# Fitting a minibinder to the helical face of a PIN domain

The binder covers a mostly helical surface of its target, a PIN domain protein from the Bacteroidota/Chlorobiota group, where charged side chains border a hydrophobic patch. All structures and outcomes here are computed from modelled interfaces, not measured.

Target sequence: MKLIDSNIIIYSALQQHAYLRNIFKEDDTFVSEISLLEVLGFGSITDKQEKYFNAVFQMLNKIPVSSEIILNGILLRKKYKLSVGDSIIASSALTLDLELLTNNVSDFKKIDLIKISNPLKL

Starting minibinder, 90 residues: SGKVKVSKRDKELMIEVLRLFAKELKRRRGRVSADEAEKFVNSYESQFSPKAFRTLTFLLIALYIDDDDDYESISDDLIDDMVNNLVEVQ

Structure prediction before any mutation:
């Protein structure tokens, strides 16, 4: 089961990264609700991009930012000096035992027990 | 790594609808707005299961976002590949 971060969703809109769209087919593929805010709340989003990202989010299982995720995120943020957004993503991955798919492996790989990979092709 | 499982009927209709959308893009020389693309796909909502409709919507909008420079190159083979990469018959 996989958790997809915001940047992977953003990259998937680009034709050179269209291969990322195959990730969205899995029944057990998840996205944090914070990613809806990050992607759809971006100030320069076009109408075409907004329709695309909404269609992607409809394919994915959305994880709420629950009290449990926040409490576990507090511990991770203190221990690993994570940003607020990264704390929520790491907490979601660990709490639900998901593999985090991100292009930013270096920021997360220091976290104990995290499962992580970069789906981008070199 | 599992594909989206749909009925044979839904998969075949999905391919037909995507081909109809590609023809509309060509007829209008790519001058289809985001709202028009959404209205097009939504007109088929009642003909699909909810899961198949979400999948059709994603594929149609993915096809639409890629067409900015080259709507004339959308082939039946490209559409078949898009569907087969994402969908399998249940």
């Amino acid at each position: 089961m996989k958790l997809i971060d915001s940047n992977i969703i953003i990259y998937s809109a680009l034709q050179q990264h269209a291969y990322l769209r195959n990730i969205f087919k899995e029944d057990d593929t998840f996205v944090s609700e914070i990613s809806l805010l990050e992607v759809l709340g971006f100030g320069s989003i076009t109408d075409k991009q907004e329709k695309y990202f909404n269609a992607v989010f409809q394919m994915l299982n959305k994880i709420p930012v629950s009290s449990e995720i926040i409490l576990n995120g507090i511990l991770l943020r203190k221990k690993y000096k994570l940003s607020v957004g990264d704390s929520i993503i790491a907490s979601s991955a660990l709490t639900l035992d998901l593999e985090l798919l991100t292009n930013n492996v270096s920021d997360f790989k220091k976290i104990d027990l995290i499962k992580i990979s970069n789906p981008l092709k070199l | 790594s599992g594909k989206v499982k749909v009925s044979k009927r839904d998969k075949e209709l999905m391919i037909e609808v995507l081909r109809l959308f590609a023809k509309e893009l060509k007829r209008r020389r790519g001058r289809v707005s985001a709202d028009e693309a959404e209205k097009f796909v939504n007109s088929y909502e009642s003909q699909f299961s909810p899961k198949a409709f979400r999948t059709l919507t994603f594929l149609l909008i993915a096809l639409y976002i890629d067409d900015d420079d080259d709507y004339e190159s959308i082939s039946d083979d490209l559409i078949d590949d898009m569907v087969n990469n994402l969908v399998e018959v249940q």

Target residues F24, Y52, A55, V56 and M59 form the patch, with R21, K48 and K51 around it. The binder meets them mainly through helices 2 and 3. Each candidate mutates the running best, initially this starting binder, and is compared with it.

## N85D

Binder N85, in helix 4, grazes target N22 and K25. Does N85D weaken or strengthen the predicted association? It weakens it. No reliable pose emerges, so contacts cannot explain why the acid fares worse than the amide.

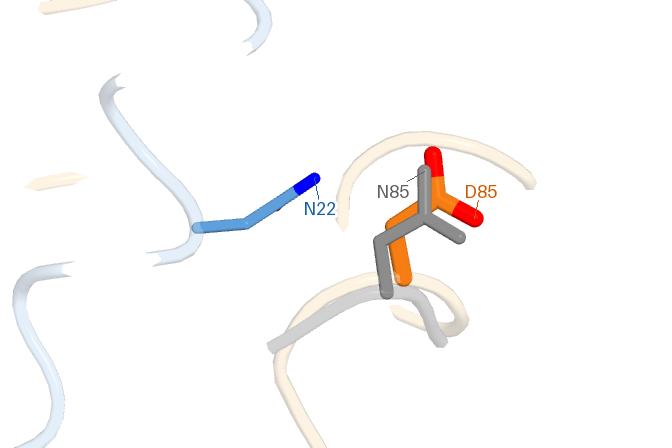
N85D near target N22, with the old side chain gray, the new one orange and the target's residues blue. In every panel, a dashed line is a polar contact in that particular model; the description keeps to bonds found in a majority of the models.

## D67L

Binder D67, in helix 3, forms a salt bridge with target K48. Does D67L sacrifice binding strength? No, predicted strength improves, and the mutation is carried forward. L67 has no stable target contact, while binder A34 trades target K51 for K48. The benefit may come from leucine suiting a helix better than aspartate.

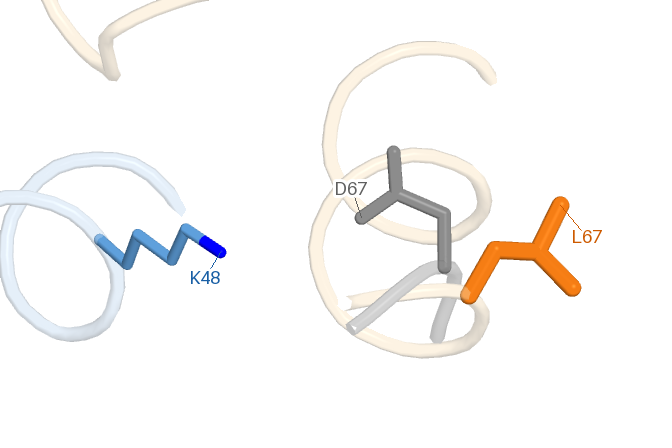
D67L beside target K48.

## Y64R

Binder Y64, in helix 3, rests against target K48. Would the binder bind better or worse after Y64R? Far worse, by prediction. The pose is uncertain, but replacing an aromatic ring with a positive charge beside lysine plausibly trades packing for repulsion.

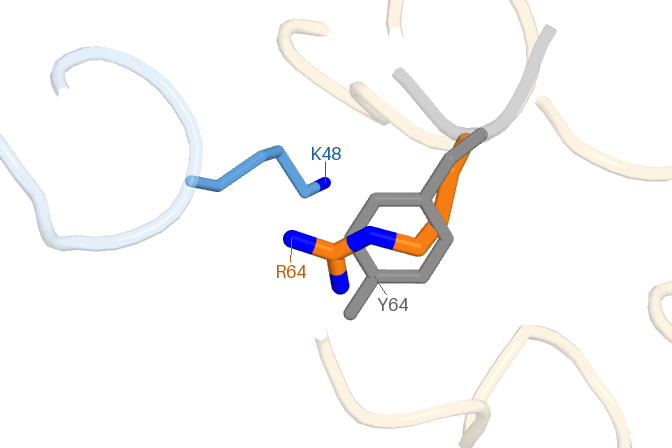
Y64R beside target K48.

## F58W

Binder F58, in helix 3, nestles among target R21, F24, Y52, A55, V56 and M59. If the binder carried F58W, would its binding get stronger? No, it is expected to weaken greatly. The candidate has no dependable pose; tryptophan may be too bulky for this site.

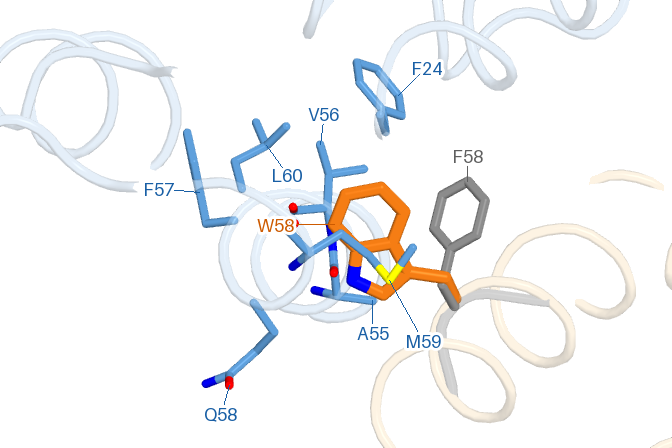
F58W laid onto the earlier design's pose, near target F24, A55, V56 and M59.

## D68W

Binder D68, in the loop after helix 3, pairs its charge with target K48. Does D68W improve or worsen predicted binding? It worsens it sharply. The binder cannot be placed with confidence, but a large ring is probably a poor substitute for the lysine's polar partner.

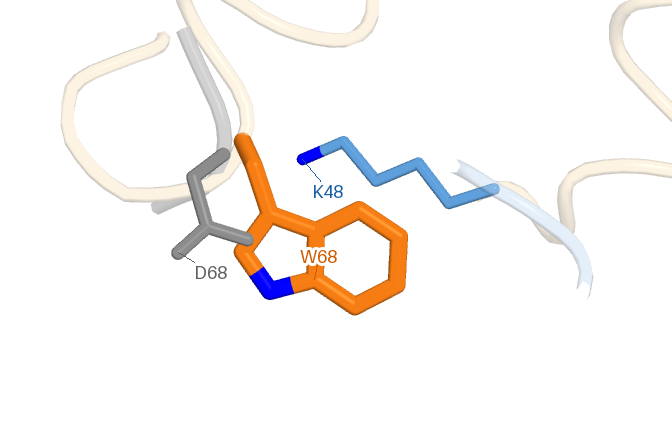
D68W beside target K48.

## I65H

Binder I65, in helix 3, lies against target A13, K48 and Y52. If we swap in I65H, does the binder hold on any differently? Yes, it loses much of its predicted hold. No clear pose results, though polar histidine likely replaces isoleucine's hydrophobic packing poorly.

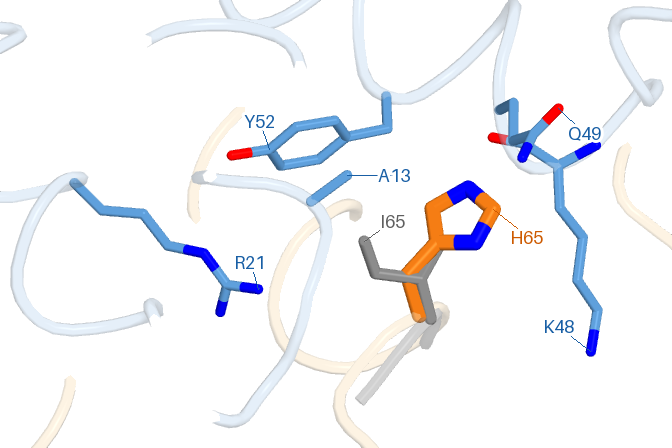
I65H laid onto the earlier design's pose, near target A13, K48 and Y52.

## I61F

Binder I61, in helix 3, contacts target K51 and Y52. Does I61F weaken or strengthen the modelled association? It strengthens it greatly, and this candidate becomes the running best.

F61 keeps both partners. Binder A62, I65 and D66 gain contacts with target R21, Q49 and Q15, respectively, while binder A34 leaves target K48. The ring may fill the space beside the tyrosine and the lysine's hydrocarbon stem more fully, helping to seat the helix.

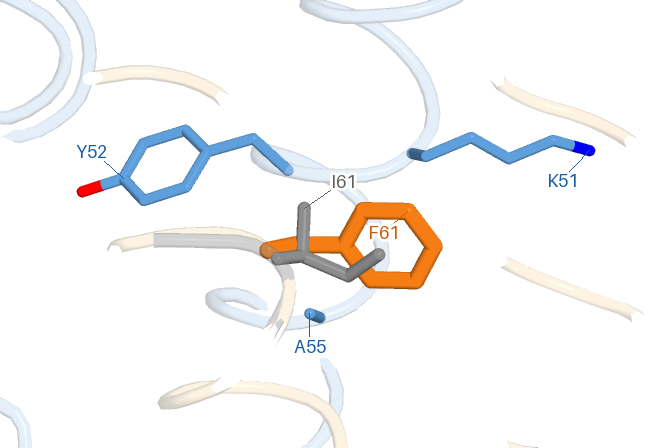
I61F with target K51, Y52 and A55.

## D68Q

Binder loop residue D68 still forms its salt bridge with target K48. Does D68Q sacrifice binding strength? No, computed strength improves, and the mutation joins D67L and I61F in the running best. Q68 hydrogen-bonds to the same lysine, suggesting that a neutral polar partner suffices and that extra reach may help.

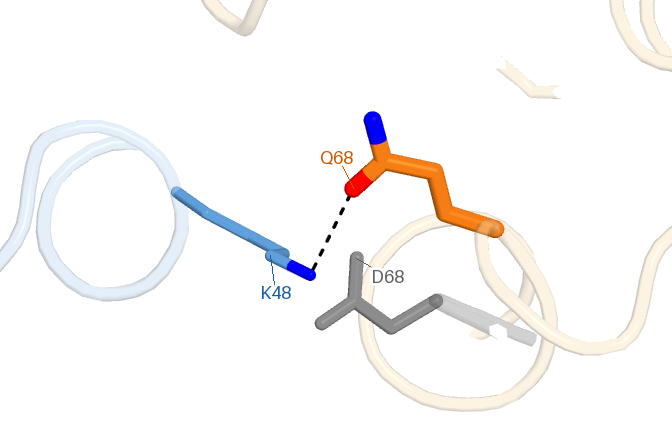
D68Q beside target K48.

## L67T

Binder L67, at the end of helix 3, only brushes target Q15. Would binding be better or worse after L67T? Worse, according to the prediction. T67 makes no lasting contact. Binder A34 gains target K51, but binder Q68 and N85 lose their hydrogen bonds to target K48 and N22. Threonine, a poorer helix former, may unsettle the adjoining loop.

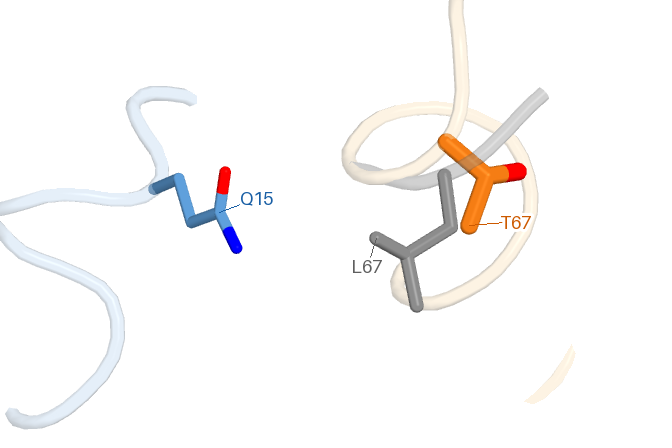
L67T near target Q15.

## I65Y

Binder I65 now sits against target K48, Q49 and Y52. If the binder carried I65Y, would binding get stronger? No, it is predicted to weaken severely. Y65 touches target A13, K48 and Q49 but not Y52. Binder F58 and F61 also lose that tyrosine, and binder A62 loses target R21. A ring here seems to disturb packing along helix 3.

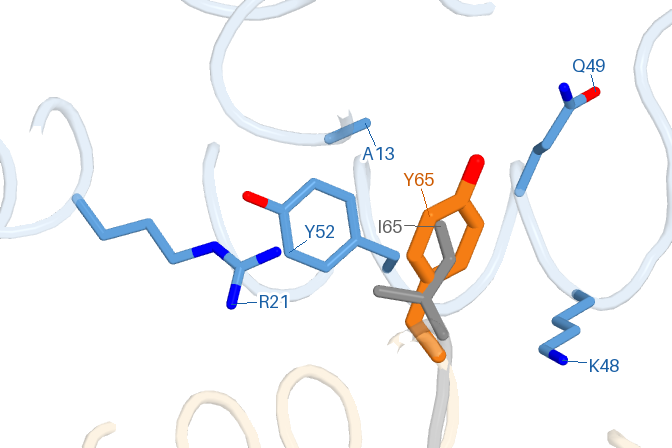
I65Y among target A13, K48, Q49 and Y52.

## G2K

Binder G2, in the N-terminal loop, skims target K25. Does G2K improve or worsen predicted binding? Neither; it looks neutral and is not kept. K2 lightly touches target K25 and D27, and binder S1 gains a hydrogen bond to target K25. These peripheral contacts apparently add little.

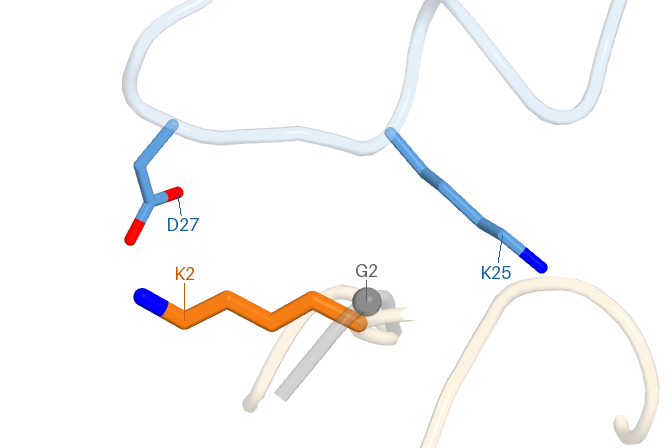
G2K near target K25 and D27.

## L67R

Binder L67 makes only glancing contact with target Q15. With L67R swapped in, does the binder hold on any differently? Not really; its predicted hold is similar, and leucine stays. R67 likewise just brushes target Q15. Both residues favor helices, which may matter more here than hydrophobicity.

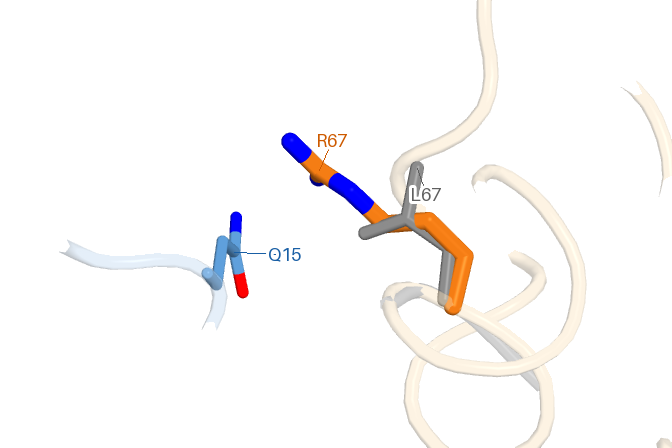
L67R near target Q15.

## D66W

Binder D66, in helix 3, touches target Q15 and forms a salt bridge with target R21. Does D66W weaken or strengthen the computed association? It weakens it greatly.

W66 hydrogen-bonds to the backbone of target S12 and A13 and lies against target Q15, A18 and R21. However, the salt bridge disappears, as do the contacts of binder V4, A62 and N85 with target K25, R21 and N22, respectively. The new contacts probably cannot repay those losses.

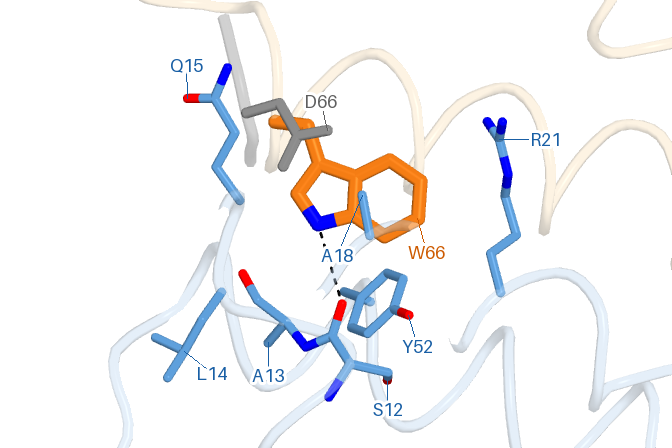
D66W among target S12, A13, Q15, A18 and R21.

## E38G

Binder E38, in helix 2, lies along target K51 and forms a salt bridge with it. Does E38G sacrifice binding strength? Yes, predicted strength falls. G38 has no stable contact, and binder D35 also loses its bridge to that lysine. Losing both charge pairs is the likely cause, and glycine may also loosen the helix.

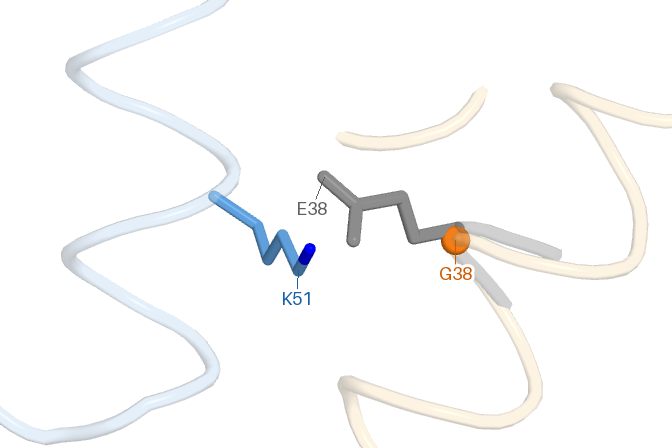
E38G beside target K51.

## Y64T

Binder Y64 still leans on target K48. Would the binder bind better or worse after Y64T? Worse, as modelled. T64 scarcely reaches the lysine. Binder V32 and A34 pick up target K48, and binder A62 meets target Y52, but binder D35 loses its bridge to target K51 and binder N85 its hydrogen bond to target N22. Threonine seems too short to replace the ring.

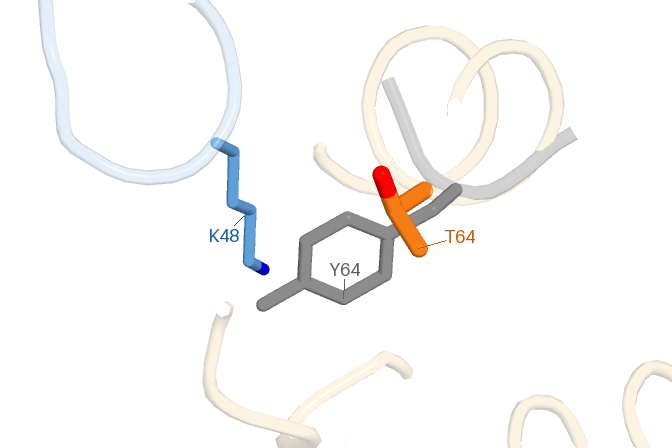
Y64T beside target K48.

## D69M

Binder loop residue D69 grazes target K48. If the binder carried D69M, would binding get stronger? No, it is expected to weaken instead. M69 makes no persistent contact. The contacts explain little, though aspartate may offer longer-range attraction to the lysine.

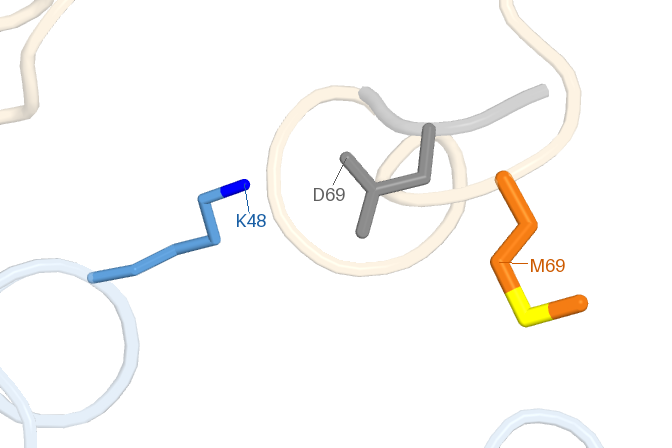
D69M near target K48.

## M14I

Binder M14, in helix 1, has no consistent contact with the target. Does M14I improve or worsen predicted binding? Neither, and the running best stands. I14 also stays off the interface, which probably explains why this hydrophobic exchange matters little.

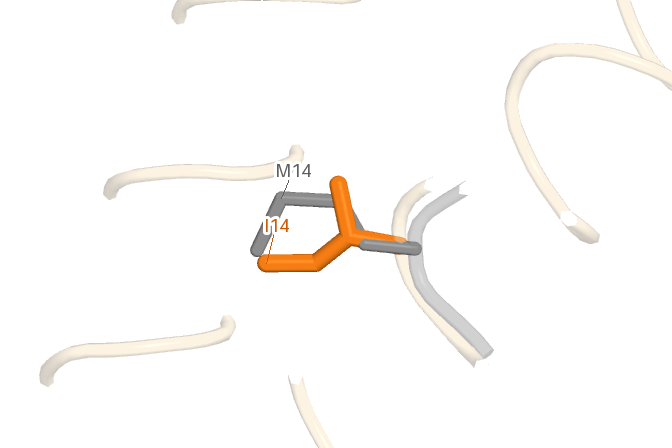
M14I, with no target residue close enough to draw.

## F58W with F61 and Q68 present

Binder F58 still contacts target R21, F24, Y52, A55, V56 and M59. If we swap in F58W now, does the binder hold on any differently? Yes, its predicted hold drops steeply.

W58 gains target K25 but loses target Y52 and A55. Binder A34 and L86 gain contacts with target K51 and N22, while binder D66 leaves target Q15 and binder N85 loses its hydrogen bonds to target N22 and K25. The larger ring appears to fit the patch poorly here too.

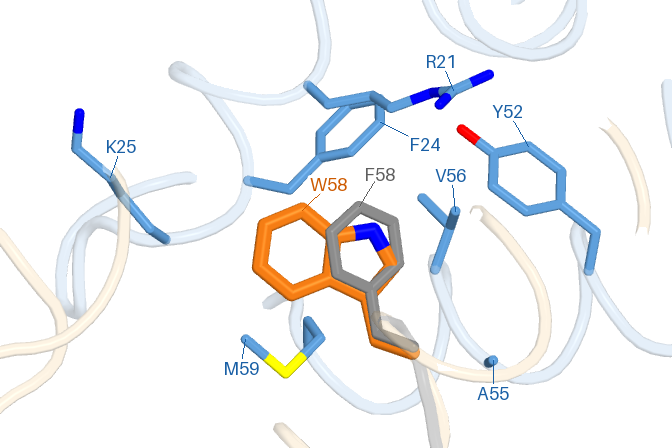
F58W among target R21, F24, K25, Y52, A55, V56 and M59.

## The overall best design

The best design carries I61F+D67L+D68Q. It is predicted to bind far better than the start, with a confidently modelled interface.

Final sequence: SGKVKVSKRDKELMIEVLRLFAKELKRRRGRVSADEAEKFVNSYESQFSPKAFRTLTFLLFALYIDLQDDYESISDDLIDDMVNNLVEVQ

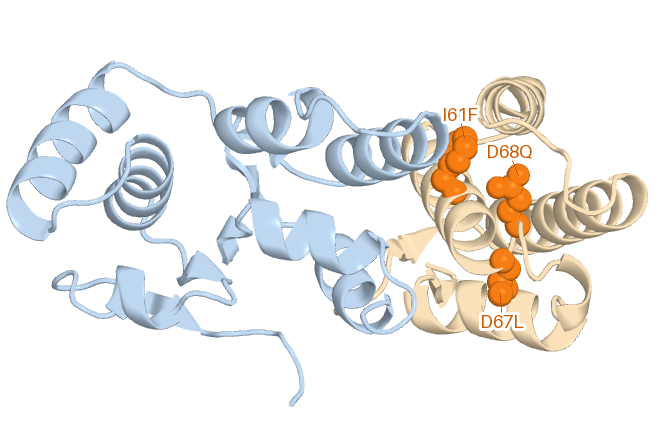
The final complex, with the target pale blue, the binder pale orange and the I61F+D67L+D68Q side chains as orange spheres.

## What this target wants from a binder

The predictions favor a closely fitted hydrophobic face on binder helix 3: phenylalanine at 58 on the nonpolar patch, phenylalanine at 61 against target K51 and Y52, tyrosine at 64 along target K48, and isoleucine at 65. Extra bulk helps at 61, whereas tryptophan at 58 and histidine or tyrosine at 65 are strongly disfavored.

Around that face, they favor acidic or polar partners for the target's positive charges: binder D35 and E38 for target K51, binder D66 for target R21, and binder Q68 for target K48, with binder D69 nearby. Binder position 67 does best with a helix-friendly leucine or arginine, while the changes tried at 2 and 14 make little difference.

The predictions argue against tryptophan at binder positions 66 and 68, arginine or threonine at 64, glycine at 38, methionine at 69 and aspartate at 85. Added contacts are a poor bargain when they displace the central packing or its polar rim.